Student: Which surface does this nanobody cover on its target, a DUF6573 family protein from Desulfovibrio?

The target sequence: MKDEQFEYIHVYSRRKALEDGVLVDVSEQARQTGFKVPVAVSQALYAGYIAPDEELLKDGQSVEGRLHDLLTMVQAAAVKRWDGSRVEFDCIFLMRPRIIEKVRCVATIGPGDNGEAVLTVFMPLDE

The starting nanobody, numbered sequentially along the chain: QVQLVESGGGLVQAGGSLRLSCAASERNFRTYNMGWFRQAPGKEREFVAAIDAIDGSTDYADSVKGRFTISRDNNKNTISLQMNSLKPEDTAVYYCAAANFVLDIRNERNIKHWGQGTQVTVSS

Tutor: It covers the target's loop from Gly34 to Val37, a helix bearing Gln75, Ala78 and Val79, and a strand bearing Ile109. CDR3 makes most of the contact, and CDR2 adds a salt bridge. Every structure and outcome here is computed, with nothing measured in a laboratory.

Student: Taking that design as the template, what is your call on N33S/L103Y: keep, cut or indifferent?

Tutor: Cut; predicted binding worsens sharply. In the template, CDR3's Leu103 rests against the target's Phe35, Gln75 and Ala78, while CDR1's Asn33 grazes target Lys36. The variant has no reliable pose. Tyrosine may be too bulky there, though either substitution could be responsible.

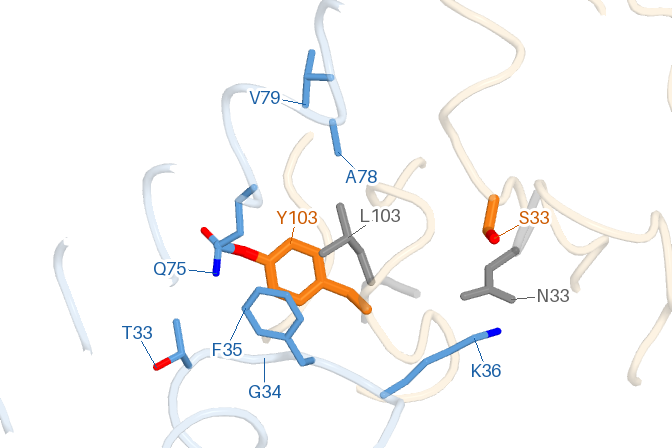
L103Y/N33S near target Phe35, Lys36, Gln75 and Ala78, with old side chains gray, new ones orange and target residues blue. In every panel, a dashed line is a polar contact in that particular model; some don't hold up in repeat predictions, and the text doesn't count them.

Student: Does F101L/L103A strengthen, weaken or preserve binding?

Tutor: It weakens it greatly, by this estimate. CDR3's Phe101 normally lies against target Ile109, but this variant cannot be placed with confidence. Both side chains shrink, and alanine probably leaves much of Leu103's space empty.

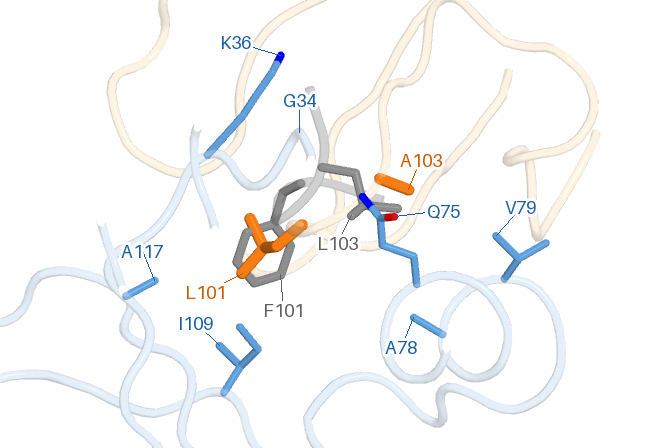
F101L/L103A beside target Gln75, Ala78 and Ile109.

Student: Is N100H/K112A worse than the template?

Tutor: No, it is predicted to bind better, and becomes the template. In CDR3, Asn100 only brushes the target's Ala78 and Trp82, whereas His100 packs against both, plausibly because a ring offers more surface. Ala112 keeps Lys112's contact with target Val79.

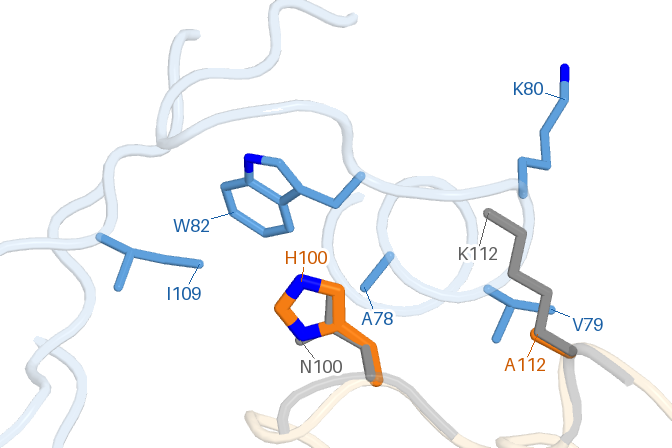
N100H/K112A with target Ala78, Val79 and Trp82.

Student: Pick the word for L103T/D104Q: stronger or weaker?

Tutor: Much weaker, as modelled. Thr103 retains target Gln75 but loses Phe35 and Ala78. In CDR3, Asp104's backbone hydrogen bond to target Gly34 fades to a light touch with glutamine. The pose shifts: binder Asp52 and Ile54 gain packing on the target loop, but binder Val102 loses its backbone bond to Lys36 and its contacts with Val37 and Ile109.

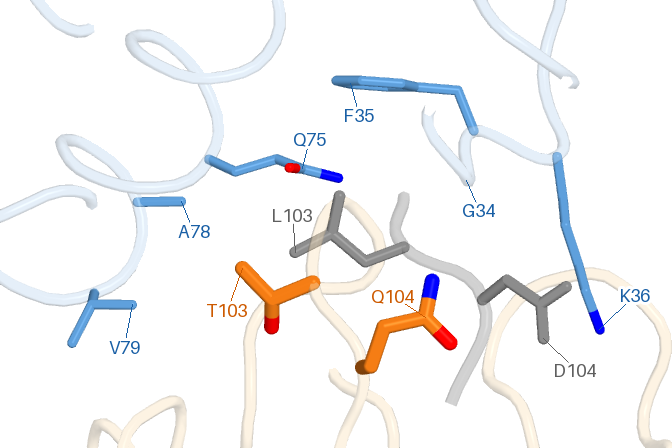
L103T/D104Q against target Gly34, Phe35, Gln75 and Ala78.

Student: I wonder whether F101L/R109G makes a weaker binder.

Tutor: A stronger one, in fact, by prediction, so both substitutions join the template. Leu101 trades phenylalanine's packing on target Ile109 for glancing contacts with Lys36, Val37, Ile109 and Ala117. CDR3's Arg109 gives up packing and a hydrogen bond with target Gln75, and glycine merely skims Val79. These lighter contacts don't explain the gain.

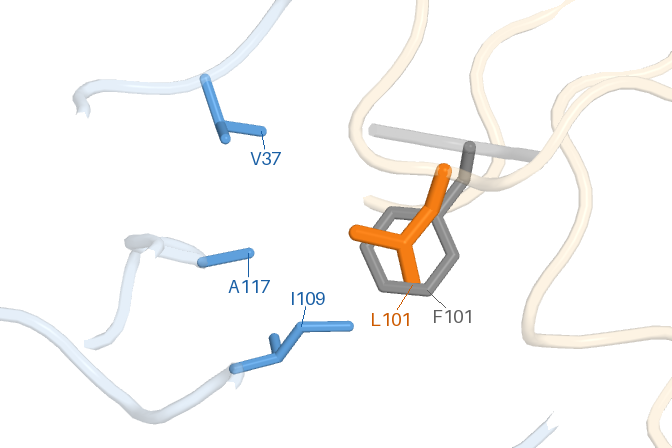
F101L near target Val37, Ile109 and Ala117.

Student: Keep, cut or indifferent on I54L/V102Y?

Tutor: Cut; expected binding falls steeply, and no dependable pose emerges. CDR2's Ile54 only grazes target Ala117, but CDR3's Val102 nestles among the target's Phe35, Val37 and Ile109 while bonding to Lys36's backbone. I suspect tyrosine overfills that hydrophobic site.

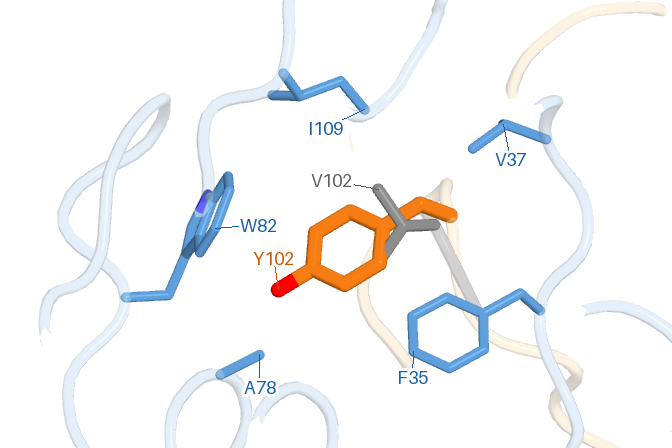
V102Y among target Phe35, Val37 and Ile109.

Student: What is your best estimate for L103E/N110M?

Tutor: Far weaker binding, by this estimate, with no convincing placement. Glutamate would bring a charge into Leu103's largely nonpolar surroundings. CDR3's Asn110 hydrogen-bonds to target Gln75 and the backbone of Gly34, a role methionine is poorly equipped for. Either could account for the loss.

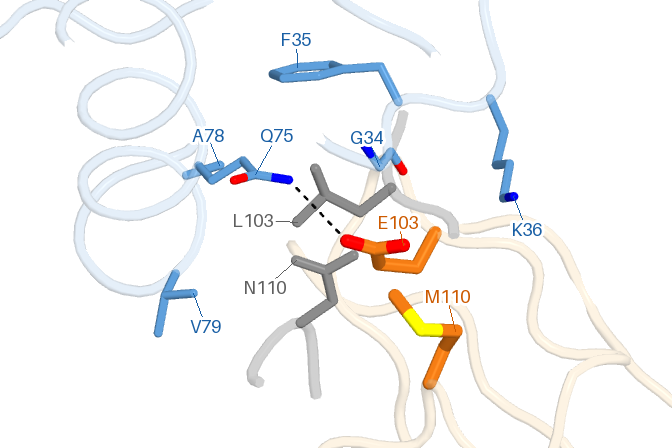
L103E/N110M beside target Gly34, Phe35 and Gln75.

Student: Does Y32F/L103V bind worse than the template?

Tutor: Yes, far worse in the prediction. The shorter Val103 holds target Phe35 but no longer packs on Gln75 or Ala78. In CDR1, Phe32 meets target Asp83, where tyrosine has no steady contact. Binder Asn28, Thr31 and His100 also gain contacts at Asp83 or Gly84, apparently too little to compensate.

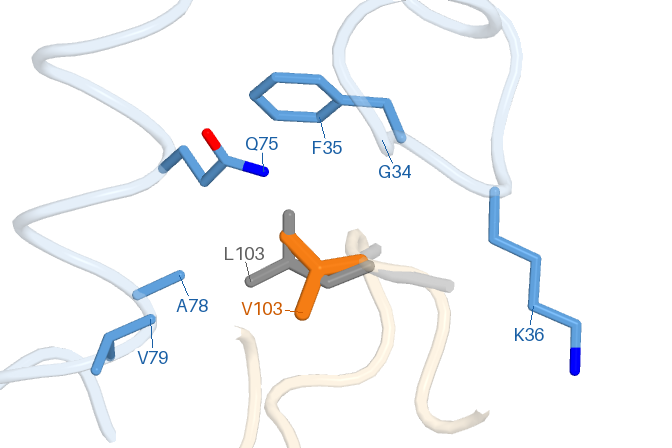
L103V with target Phe35, Gln75 and Ala78.

Student: Stronger or weaker with L103E/D104Q?

Tutor: Weaker by a wide margin, as computed. Without a trustworthy pose, neither Leu103's packing nor Asp104's bond to target Gly34 has a clear counterpart. Burying glutamate is probably costly, but Gln104 may contribute too.

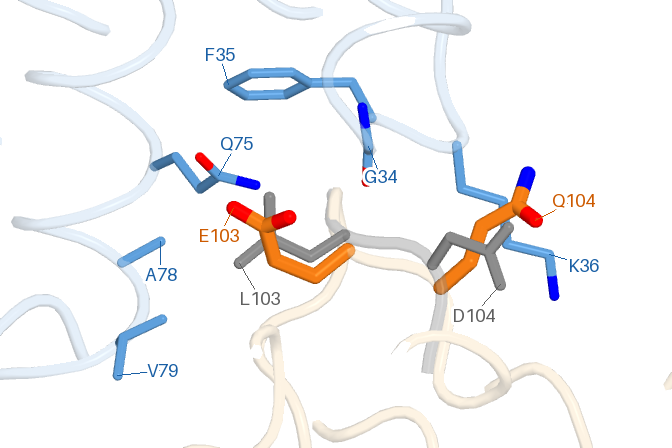
L103E/D104Q laid onto the template's pose, near target Gly34, Phe35 and Gln75.

Student: Might V102L/D104I weaken the binder?

Tutor: Yes, it is predicted to be much weaker. Both backbone bonds to the target survive. Leu102 keeps Val37 and Ile109 and adds Trp82 and Leu119, but loses Phe35, while Ile104 packs along Gly34, Phe35 and Lys36. The contacts offer no clear explanation, and more packing evidently need not mean a better fit.

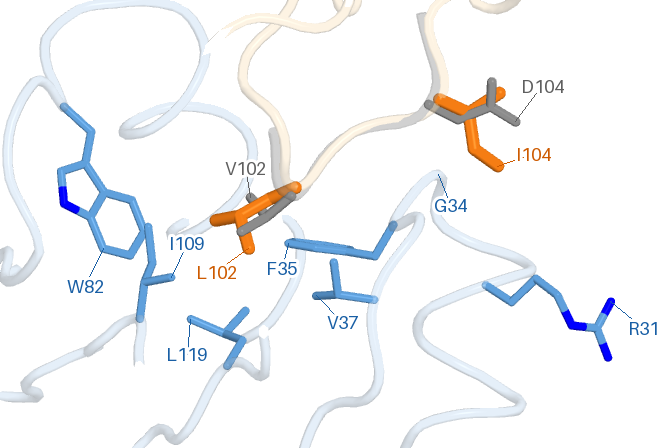
V102L/D104I with target Gly34, Phe35, Val37, Trp82 and Leu119.

Student: What is your call on G109I/A112W?

Tutor: Cut; modelled binding worsens, though less drastically. Binder Ile109 only brushes the target's Gln75 and Val79, little more than glycine does. Trp112 turns alanine's packing on Val79 into a marginal touch. The added bulk seems to find nowhere to settle.

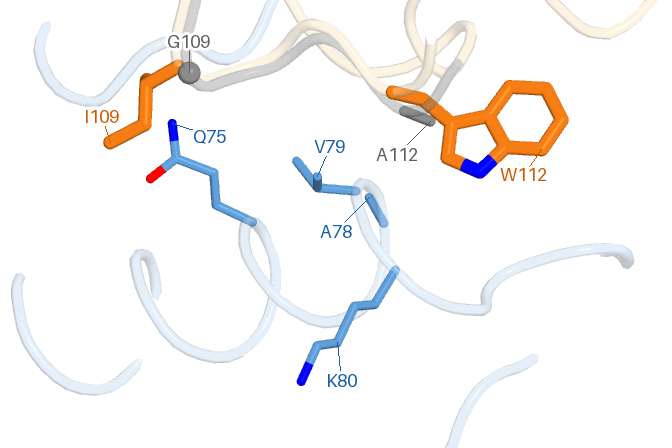
G109I/A112W next to target Gln75 and Val79.

Student: Does G109R/A112K strengthen, weaken or preserve binding?

Tutor: It roughly preserves it, by this estimate, and the template stays. Arg109 replaces glycine's faint Val79 contact with a hydrogen bond to target Thr33's backbone. Lys112 still packs on Val79 and bonds to target Trp82's backbone. Since this restores both starting residues, the earlier gains probably owe more to His100 and Leu101.

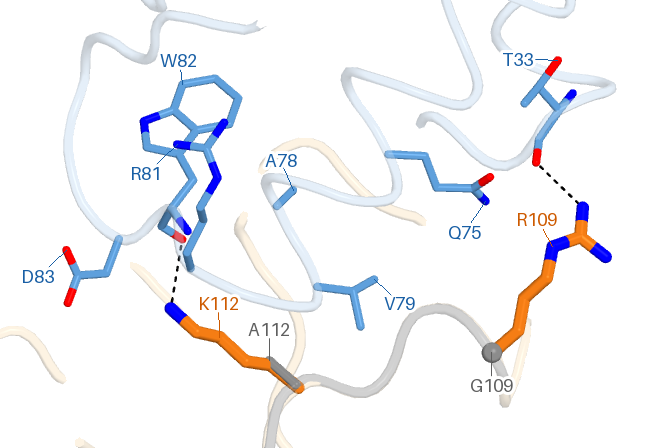
G109R/A112K near target Thr33, Val79 and Trp82.

Student: Is N28W/N110S worse than the template?

Tutor: Yes, predicted binding is far worse. In CDR1, Trp28 packs on target Asp83, which asparagine only skims. Ser110, however, loses the hydrogen bonds to target Gly34 and Gln75, and just grazes Gln75 and Val79. Serine is probably too short to bridge loop and helix, though tryptophan's share is unknown.

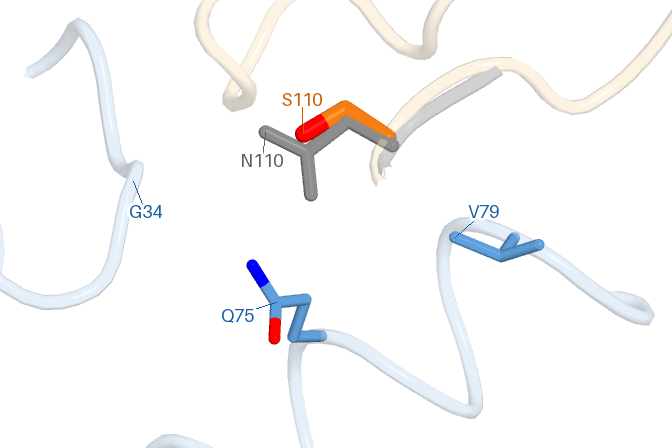
N110S with target Gly34, Gln75 and Val79.

Student: Which word fits T31R/I54N, stronger or weaker?

Tutor: Stronger, as modelled, and this is the new template. In CDR1, Thr31 has no lasting target contact, whereas the longer arginine reaches Gly84. Binder Asn54 lightly touches target Val37 as well as the Ala117 that isoleucine grazes. Arginine's reach or a more polar rim might help; the pairing leaves that open.

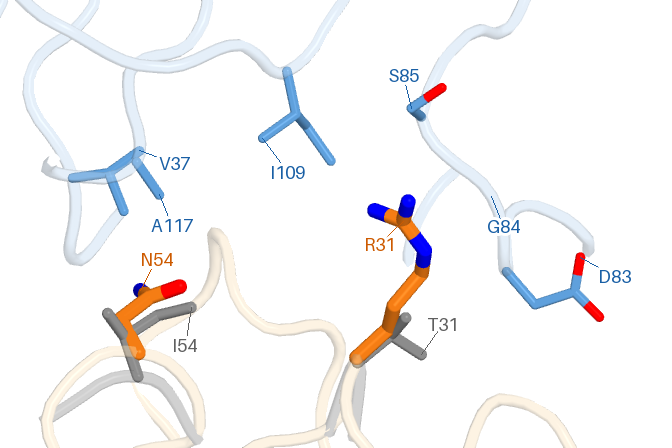
T31R/I54N near target Val37, Gly84 and Ala117.

Student: I wonder whether D52E/L101W weakens binding.

Tutor: Yes, greatly, according to the prediction. CDR2's Glu52 keeps aspartate's salt bridge to target Lys36, and Trp101 adds Ala117 to leucine's contact with target Ile109. Binder Asp104 gains packing on Lys36, Arg31 leaves target Gly84, and binder Glu26 moves away from the like-charged Asp83. The larger side chains may nudge the nanobody, but these contacts hardly explain so large a drop.

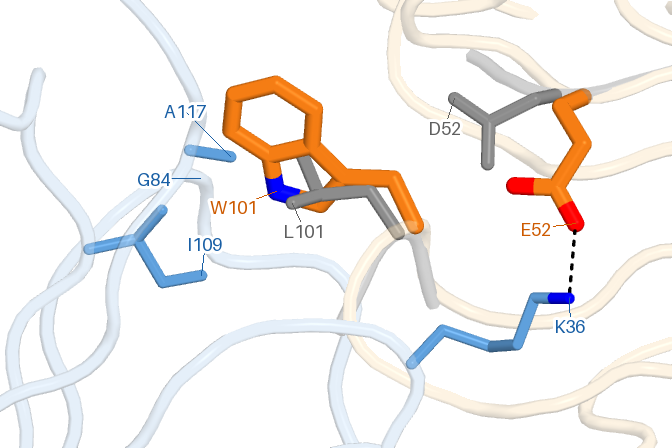
D52E/L101W with target Lys36, Ile109 and Ala117.

Student: Keep, cut or indifferent on L103F/N110T?

Tutor: Cut; computed binding is far poorer. Phe103 retains leucine's target partners and adds Val79, but Thr110 replaces asparagine's hydrogen bonds with faint contacts at Gly34, Gln75 and Val79. Binder His100 loses target Ala78, Arg31 loses Gly84, and Glu26 again parts from Asp83. Missing hydrogen bonds, crowding by the ring, or both could be responsible.

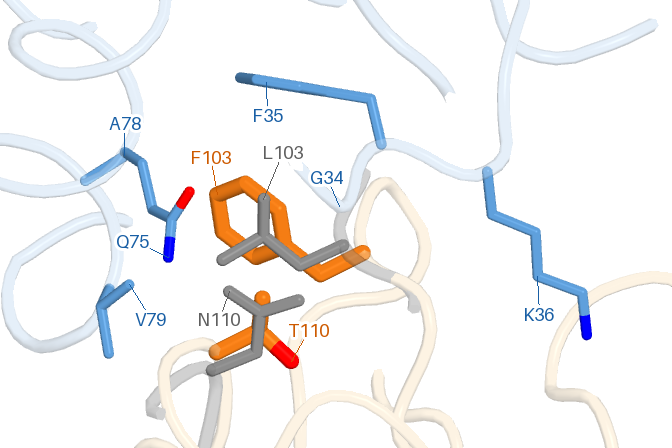
L103F/N110T against target Gly34, Phe35, Gln75 and Val79.

Student: Which design comes out best overall?

Tutor: The one carrying T31R/I54N/N100H/F101L/R109G/K112A. It is predicted to bind far better than the start, with a confidently modelled interface.

Its sequence is: QVQLVESGGGLVQAGGSLRLSCAASERNFRRYNMGWFRQAPGKEREFVAAIDANDGSTDYADSVKGRFTISRDNNKNTISLQMNSLKPEDTAVYYCAAAHLVLDIRNEGNIAHWGQGTQVTVSS

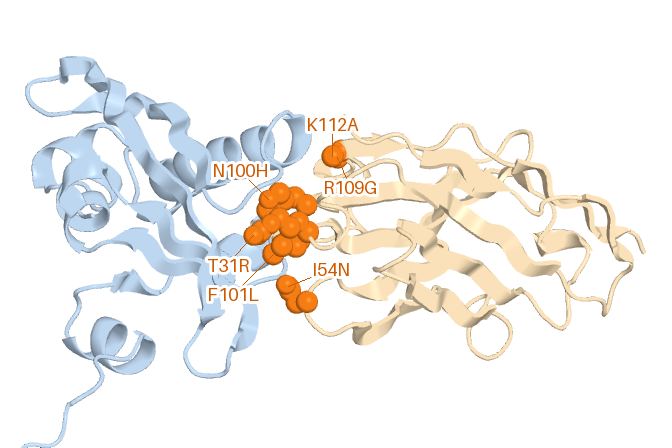
The whole final complex, with the target pale blue, the binder pale orange and side chains that differ from the start as orange spheres.

Student: What does this target want from a binder?

Tutor: The predictions favor a CDR3 whose backbone pairs with the target's Gly34 and Lys36, carrying modest aliphatic side chains: Val102 among Phe35, Val37 and Ile109, and Leu103 against Phe35, Gln75 and Ala78. They also favor keeping binder Asp104, Asn110's amide bridging target Gly34 and Gln75, and Asp52 opposite target Lys36.

Around that core, the better designs have a histidine ring at binder position 100 against target Ala78 and Trp82, leucine at 101, and Arg31 together with Asn54. Binder positions 109 and 112 accept either glycine with alanine or arginine with lysine.

Avoid bulky hydrophobic residues at that pair, enlarging Val102, or shortening Asn110. Every variant replacing Leu103, whether with something smaller, aromatic or charged, fares far worse. Because substitutions always come in pairs, these individual preferences remain inferences from predicted binding.